# Minibinder design against a DUF192 domain-containing protein

A tyrosine on a strand of the target, a DUF192 domain-containing protein from Methanobacteriaceae, offers a binder both its ring and its backbone. All structures and binding effects here are computed rather than measured, and may be mistaken.

Target sequence: MIKIKIADNYFKRLIGLMFKRDIDYGLLIILKYGSSIHTCFMLFTIDVYFLDENKIIIDKITLKPWKYYKTRKKAKYVFEVKENSINLKIGDRLDF

Starting binder: SEEAEELEEEINALAKEIYDRLMDVLDRAAQRRIEEEGEGAEPPLDAAEVAAQYPEETREIARLFIRLARLLIRRNQ

In silico complex, binder last:
Amino acid sequence: MIKIKIADNYFKRLIGLMFKRDIDYGLLIILKYGSSIHTCFMLFTIDVYFLDENKIIIDKITLKPWKYYKTRKKAKYVFEVKENSINLKIGDRLDF
Amino acid sequence: SEEAEELEEEINALAKEIYDRLMDVLDRAAQRRIEEEGEGAEPPLDAAEVAAQYPEETREIARLFIRLARLLIRRNQ
């Protein structure tokens, strides 16, 4: 079971996983006005899961540092983990 | 304390401004790429190349990060 940390203010949303060499948790971000994420200032590759309002995975992408991605689907949450650290698929529910 | 709360609010407001400006420049570059190359030119976009294309916006974002660093130093005092 992976530990989940929630970015509940703009400082946590801005910093996110910047400057970290590695993580042993997943970062959950609540999307307010968009469905996009960036990996600026990141030092490692992440797997990114987009979730709808029912916490169902609706899009997935792997991002290297210094990338930007905007899902075309209506996402409410983003969940970021170290590349290949969990095995979740589109249609799975994330419990948090 | 009231002073600590005001500092945290200032940090959050600055972080929001930086976040909004960063996402805006990245989104504008993504939209421009679609218009020039069609929808086949899909994400992910290379953010470092975007920074080179928008140097004035990048410099402003950098200045705001420096301001944020100053606030973080004050918070630790």

The binder has 77 residues and three helices. Helices 1 and 3 cover target Y10, F11 and L14, while the loop before helix 2 runs alongside that tyrosine, Y68. Each trial makes swaps in the template, the best design so far.

1. For the K16V/Y19F variant, predicted binding strength shrinks sharply. In the template's helix 1, K16 rests against target Y10 and Y19 against target L14. The swaps shorten one side chain and strip the hydroxyl from the other. The variant cannot be placed reliably on the target, so contacts offer no explanation.

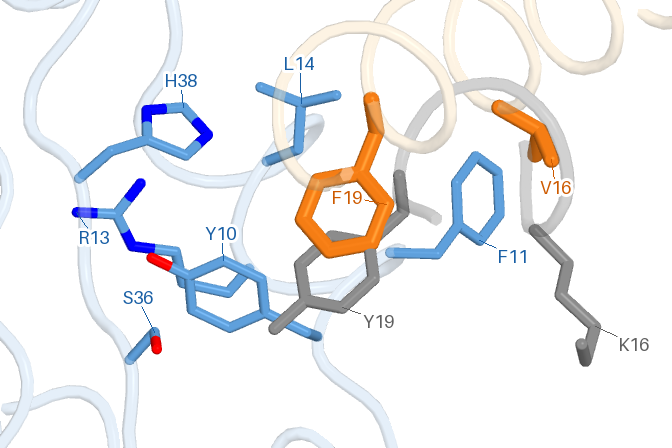
K16V/Y19F near target Y10, F11, R13, L14, S36 and H38, with old side chains gray, new ones orange and target residues blue. In every panel, a dashed line is a polar contact in that particular model; some don't hold up in repeat predictions, and the text doesn't count them.

2. Set against the template, E42R/A48L is predicted to bind far tighter. In helix 2, L48 reaches target W66, where alanine made no lasting contact, and binder F65 picks up target M18. In the loop, E42 only grazed target R72, whereas R42 lies against it despite their shared charge. Covering the tryptophan with leucine seems the likelier benefit, though neither swap is tested alone. This variant becomes the template.

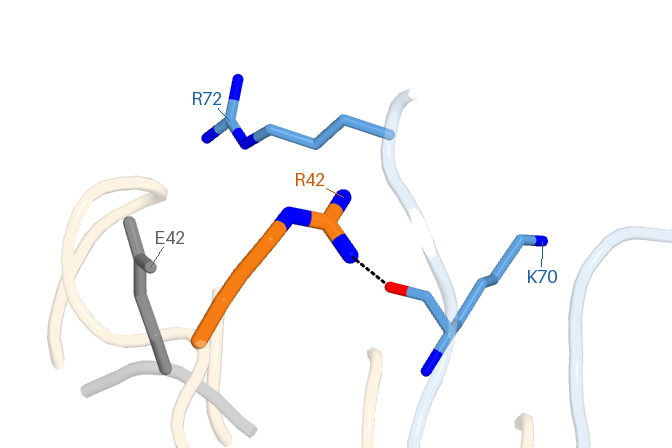
E42R beside target K70 and R72.

3. N12E/D27E/A41G improves modelled binding. Binder E12 keeps asparagine's hydrogen bonds to the backbone of target Y10 and F11 and adds contact with N9. A negative charge may suit this spot at the start of a target helix. Further along helix 1, E27 trades a hydrogen bond to target Y68 for a salt bridge with K70. Loop position 41 has no stable contact either way. All three swaps carry forward, their separate shares unknown.

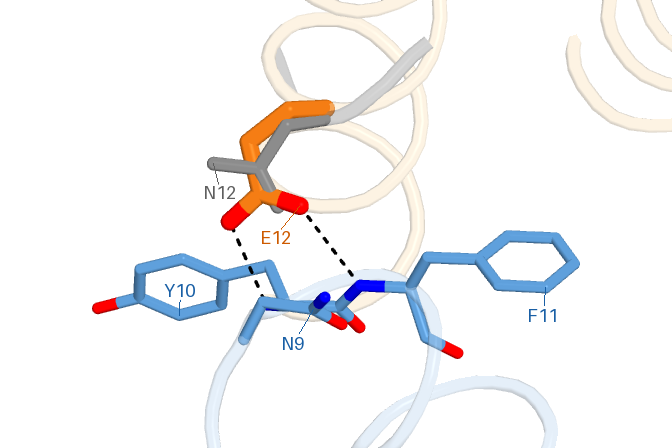
N12E with target N9, Y10 and F11.

4. According to the prediction, L26M/F65R likely diminishes binding greatly. Binder position 26 still meets target Y68, although binder A30 no longer does. In helix 3, F65 touched target L14 and F41, and arginine retains only F41. Putting a charge in this greasy patch is a plausible cost.

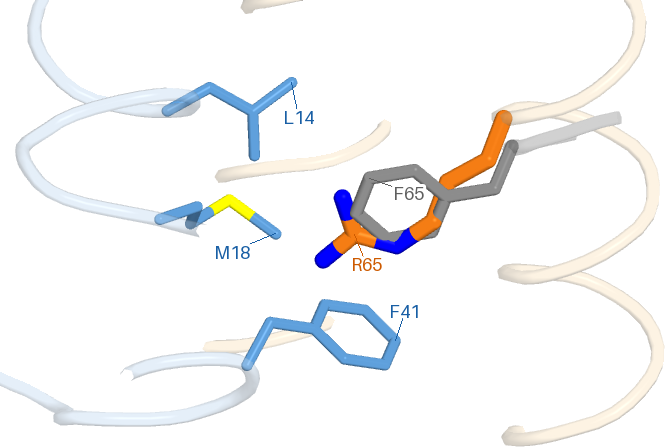
F65R with target L14, M18 and F41.

5. With E39P/P44E in the loop, computed binding appears diminished. Binder position 39 gives up its salt bridge with target R72, and binder R42 also leaves that residue. Binder P44 lay against target I61, L63 and Y69, while glutamate exchanges I61 for K67. Moving a rigid proline along the loop may disturb its fit.

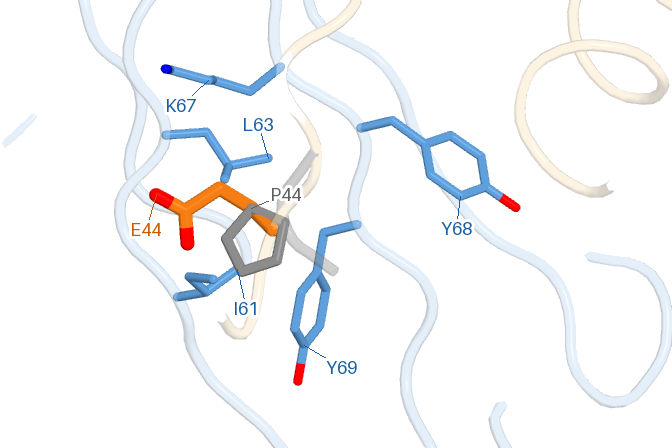
P44E among target I61, L63, K67, Y68 and Y69.

6. In predicted binding, the L45I/F65L variant is essentially unchanged, and the template stays. Loop residue I45 preserves both the backbone hydrogen bond and the packing with target Y68. Binder L65 keeps target F41 and loses L14, just as arginine did, which suggests that losing L14 alone does not explain trial 4.

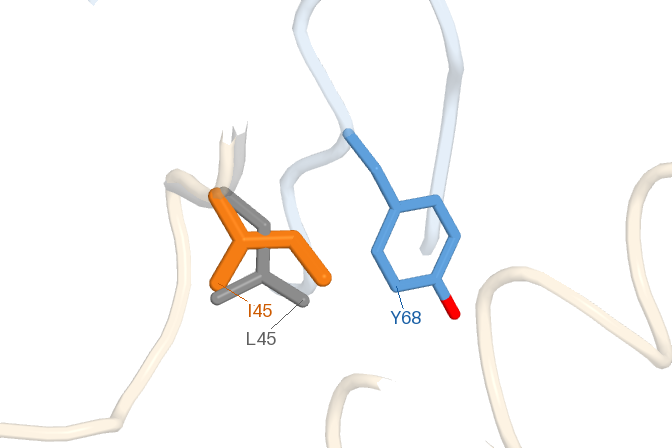
L45I beside target Y68.

7. For A15D/E39Q, the expected strength of binding falls steeply. Binder A15 sat against target Y10 and F11. Aspartate instead meets F11, L14 and I15, and binder E12 loses its hold on target N9 and Y10. A charge among these nonpolar side chains probably displaces helix 1. Binder Q39 also forfeits the salt bridge with target R72.

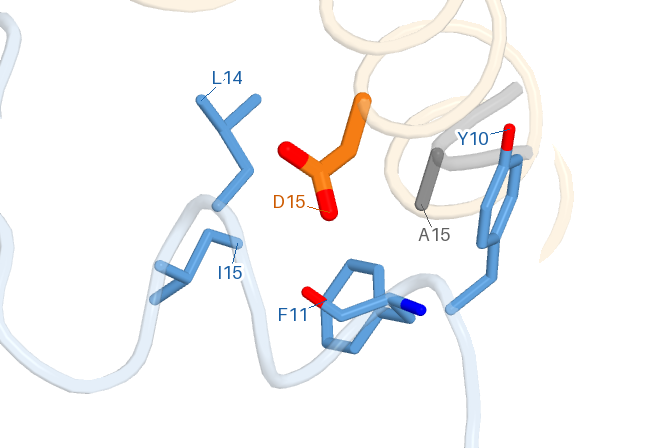
A15D with target Y10, F11, L14 and I15.

8. Compared with the template, L48I/F65V is modelled to bind far more weakly. Binder I48 still touches target W66, but V65 reaches neither target L14 nor F41. Valine may be too short for this patch, and both new residues branch close to the backbone, which helices tend to disfavor.

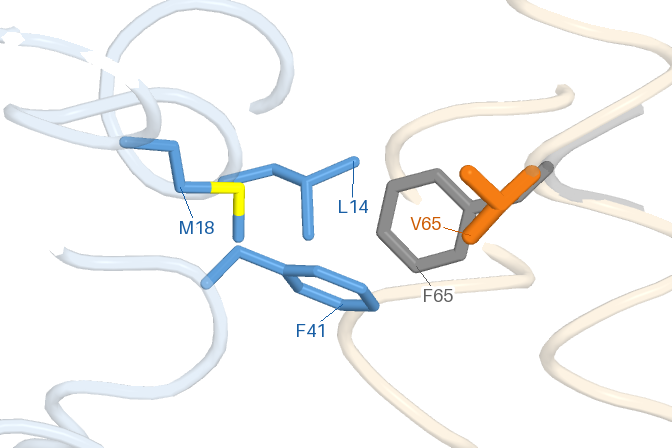
F65V with target L14, M18 and F41.

9. E27L/E39K has no appreciable effect on predicted binding and is not kept. Binder L27 only brushes target Y68 and K70, and K39 finds no regular partner. The salt bridges to target K70 and R72 both disappear, so they seem to add little, as is common for charge pairs exposed to water.

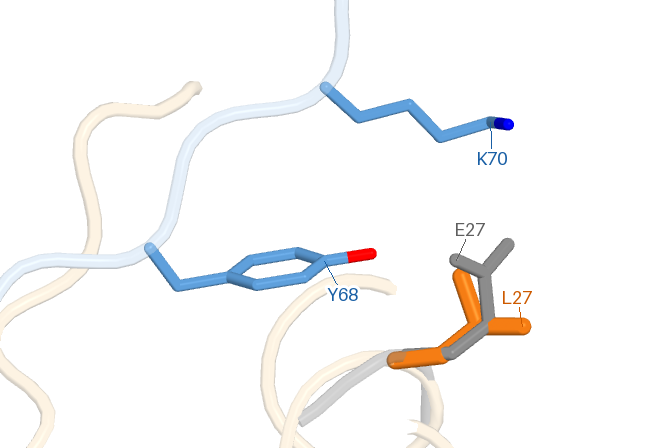
E27L near target Y68 and K70.

10. By the computation, L45M/R75M likely leaves binding about the same, so the template stands. Like leucine, binder M45 lies against target Y68 and hydrogen-bonds to its backbone, suggesting that several hydrophobic shapes fit here. In helix 3, R75 had only a glancing contact with target F11 to lose.

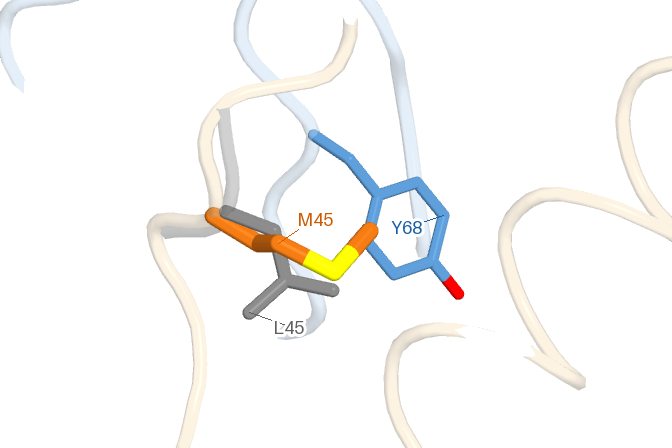
L45M beside target Y68.

11. In the presence of L45Q/L48A, modelled binding appears greatly diminished. Binder Q45 retains the backbone hydrogen bond to target Y68 but stops packing against it, and A48 falls short of target W66. Two aromatic side chains lose a hydrophobic partner together, and backbone pairing apparently cannot compensate.

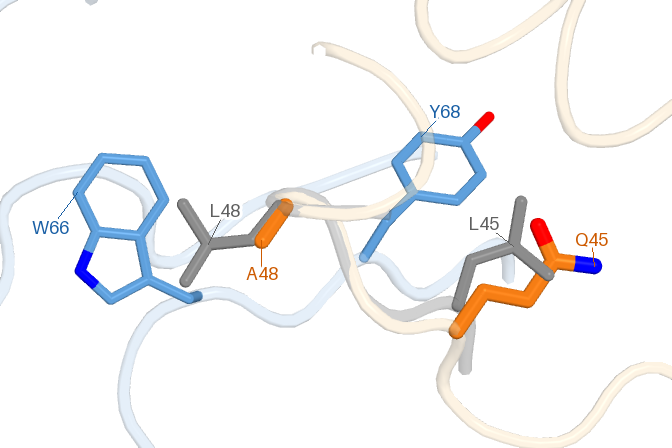
L45Q/L48A with target W66 and Y68.

12. Binding-wise, the E27Q/P44L/F65Y variant is predicted to be impaired. Binder Q27 replaces the salt bridge to target K70 with a hydrogen bond, L44 trades target L63 for K67, and Y65 holds target L14 but not F41. Contacts along helix 1 also rearrange, so no single swap can be blamed.

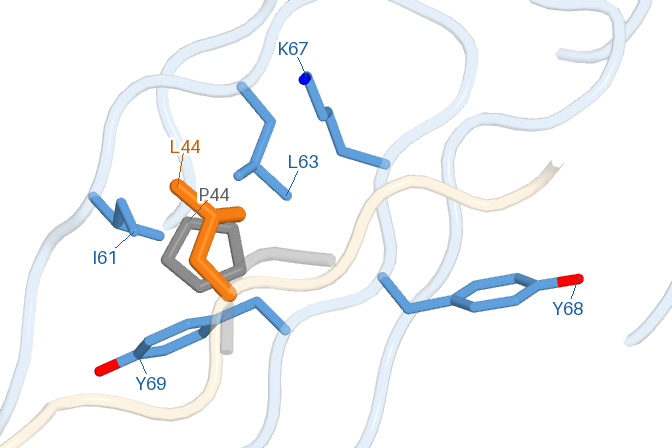
P44L among target I61, L63, K67, Y68 and Y69.

13. For A15R/R75L, computed binding strength drops sharply. Binder R15 leaves target Y10 for I15 while keeping F11. Nearby, binder I11 loses target F11, and binder E12 loses its hydrogen bond to target Y10. Binder L75 gives up only the faint F11 contact that seemed dispensable in trial 10, so crowding at position 15 is the likelier cause.

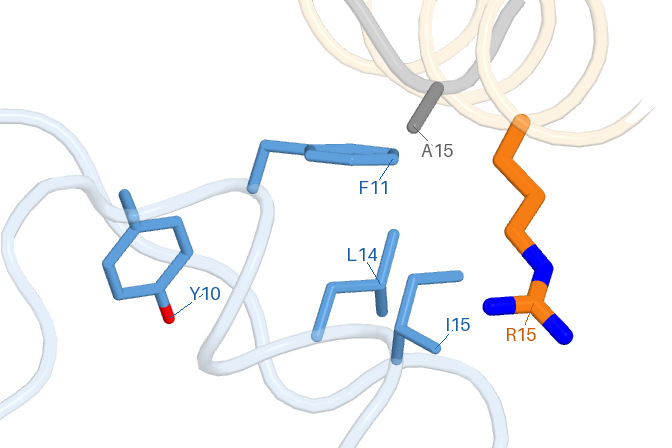
A15R with target Y10, F11, L14 and I15.

14. Next to the template, E12K/E27P is expected to bind much more weakly. Binder E12 bonded to the backbone of target Y10 and F11, and E27 paired with target K70. No dependable complex emerges, so the new contacts are unknown. Either swap could be responsible, since lysine's side chain cannot accept those hydrogen bonds and proline can kink helix 1.

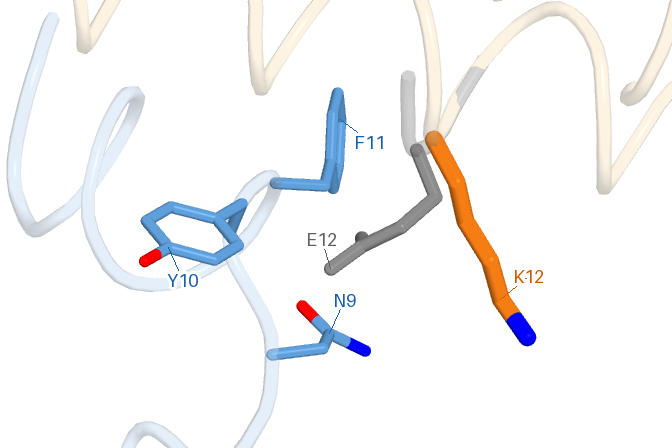
E12K near target N9, Y10 and F11, with the variant laid onto the template's pose.

15. M23H/L26F strengthens predicted binding. In helix 1, L26 touched only target Y68, whereas the larger F26 spans H38, C40 and Y68. Binder position 23 leaves target I37, H38 and Y68 for Y33, which also gains contact with binder Y19 and a hydrogen bond with binder D20. Together these gains seem to outweigh binder Y19 and A30 losing target L14 and Y68, respectively. The pair joins the template.

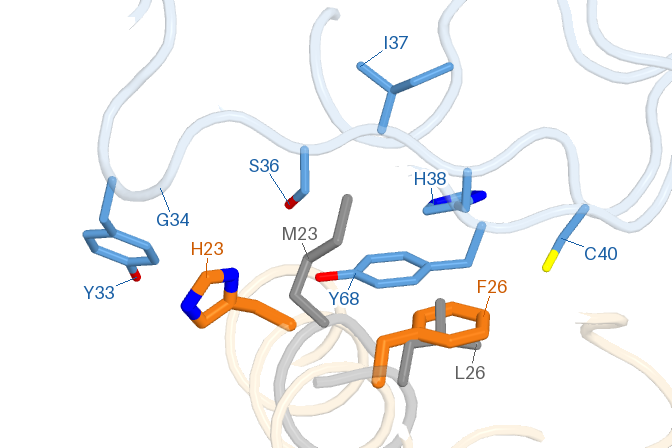
M23H/L26F with target Y33, G34, S36, I37, H38, C40 and Y68.

16. As modelled, E12Q/L48Y likely diminishes binding. Binder Q12 keeps both hydrogen bonds to the target backbone but lacks the charge and no longer packs against target Y10. Binder Y48 loses leucine's contact with target W66, perhaps because its ring fits poorly there. Both swaps may contribute.

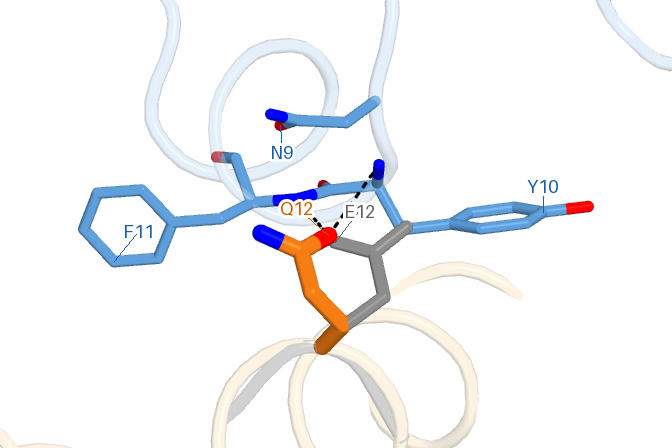
E12Q with target N9, Y10 and F11.

The best design overall comes from trial 15 and carries N12E/M23H/L26F/D27E/A41G/E42R/A48L. It is predicted to bind far better than the start, with a confidently modelled interface.

Final binder: SEEAEELEEEIEALAKEIYDRLHDVFERAAQRRIEEEGEGGRPPLDALEVAAQYPEETREIARLFIRLARLLIRRNQ

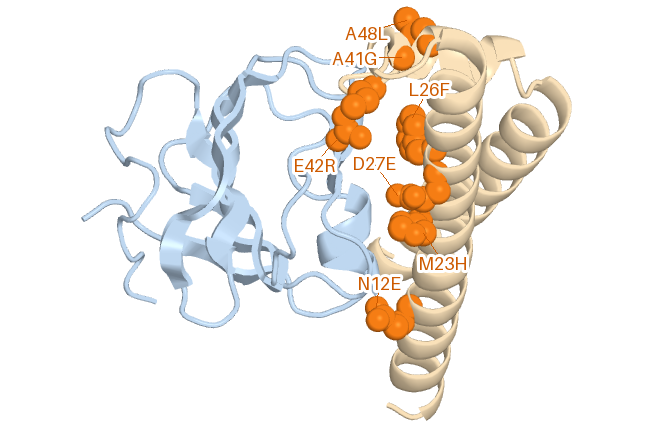
The whole final complex, with the target pale blue, the binder pale orange and side chains that differ from the start as orange spheres.

Because swaps always come in groups, the preferences at single positions are inferences. At the target helix bearing Y10, F11 and L14, the predictions favor a hydrogen-bond acceptor such as glutamate at binder position 12, a small alanine at 15, and phenylalanine or leucine at 65. Binder I11, L68 and L72 surround target F11. Across target Y33, H38, C40 and Y68, the favored binder pair is H23 with F26.

Along the target strand, binder positions 45 and 47 supply backbone hydrogen bonds. Here the predictions favor proline at 44, leucine, isoleucine or methionine at 45 against target Y68, and leucine at 48 against target W66. Salt bridges from binder positions 27 and 39 look optional. The predictions argue against large or charged residues at 15, arginine or valine at 65, proline within helix 1, and swaps that take packing away from target W66 and Y68.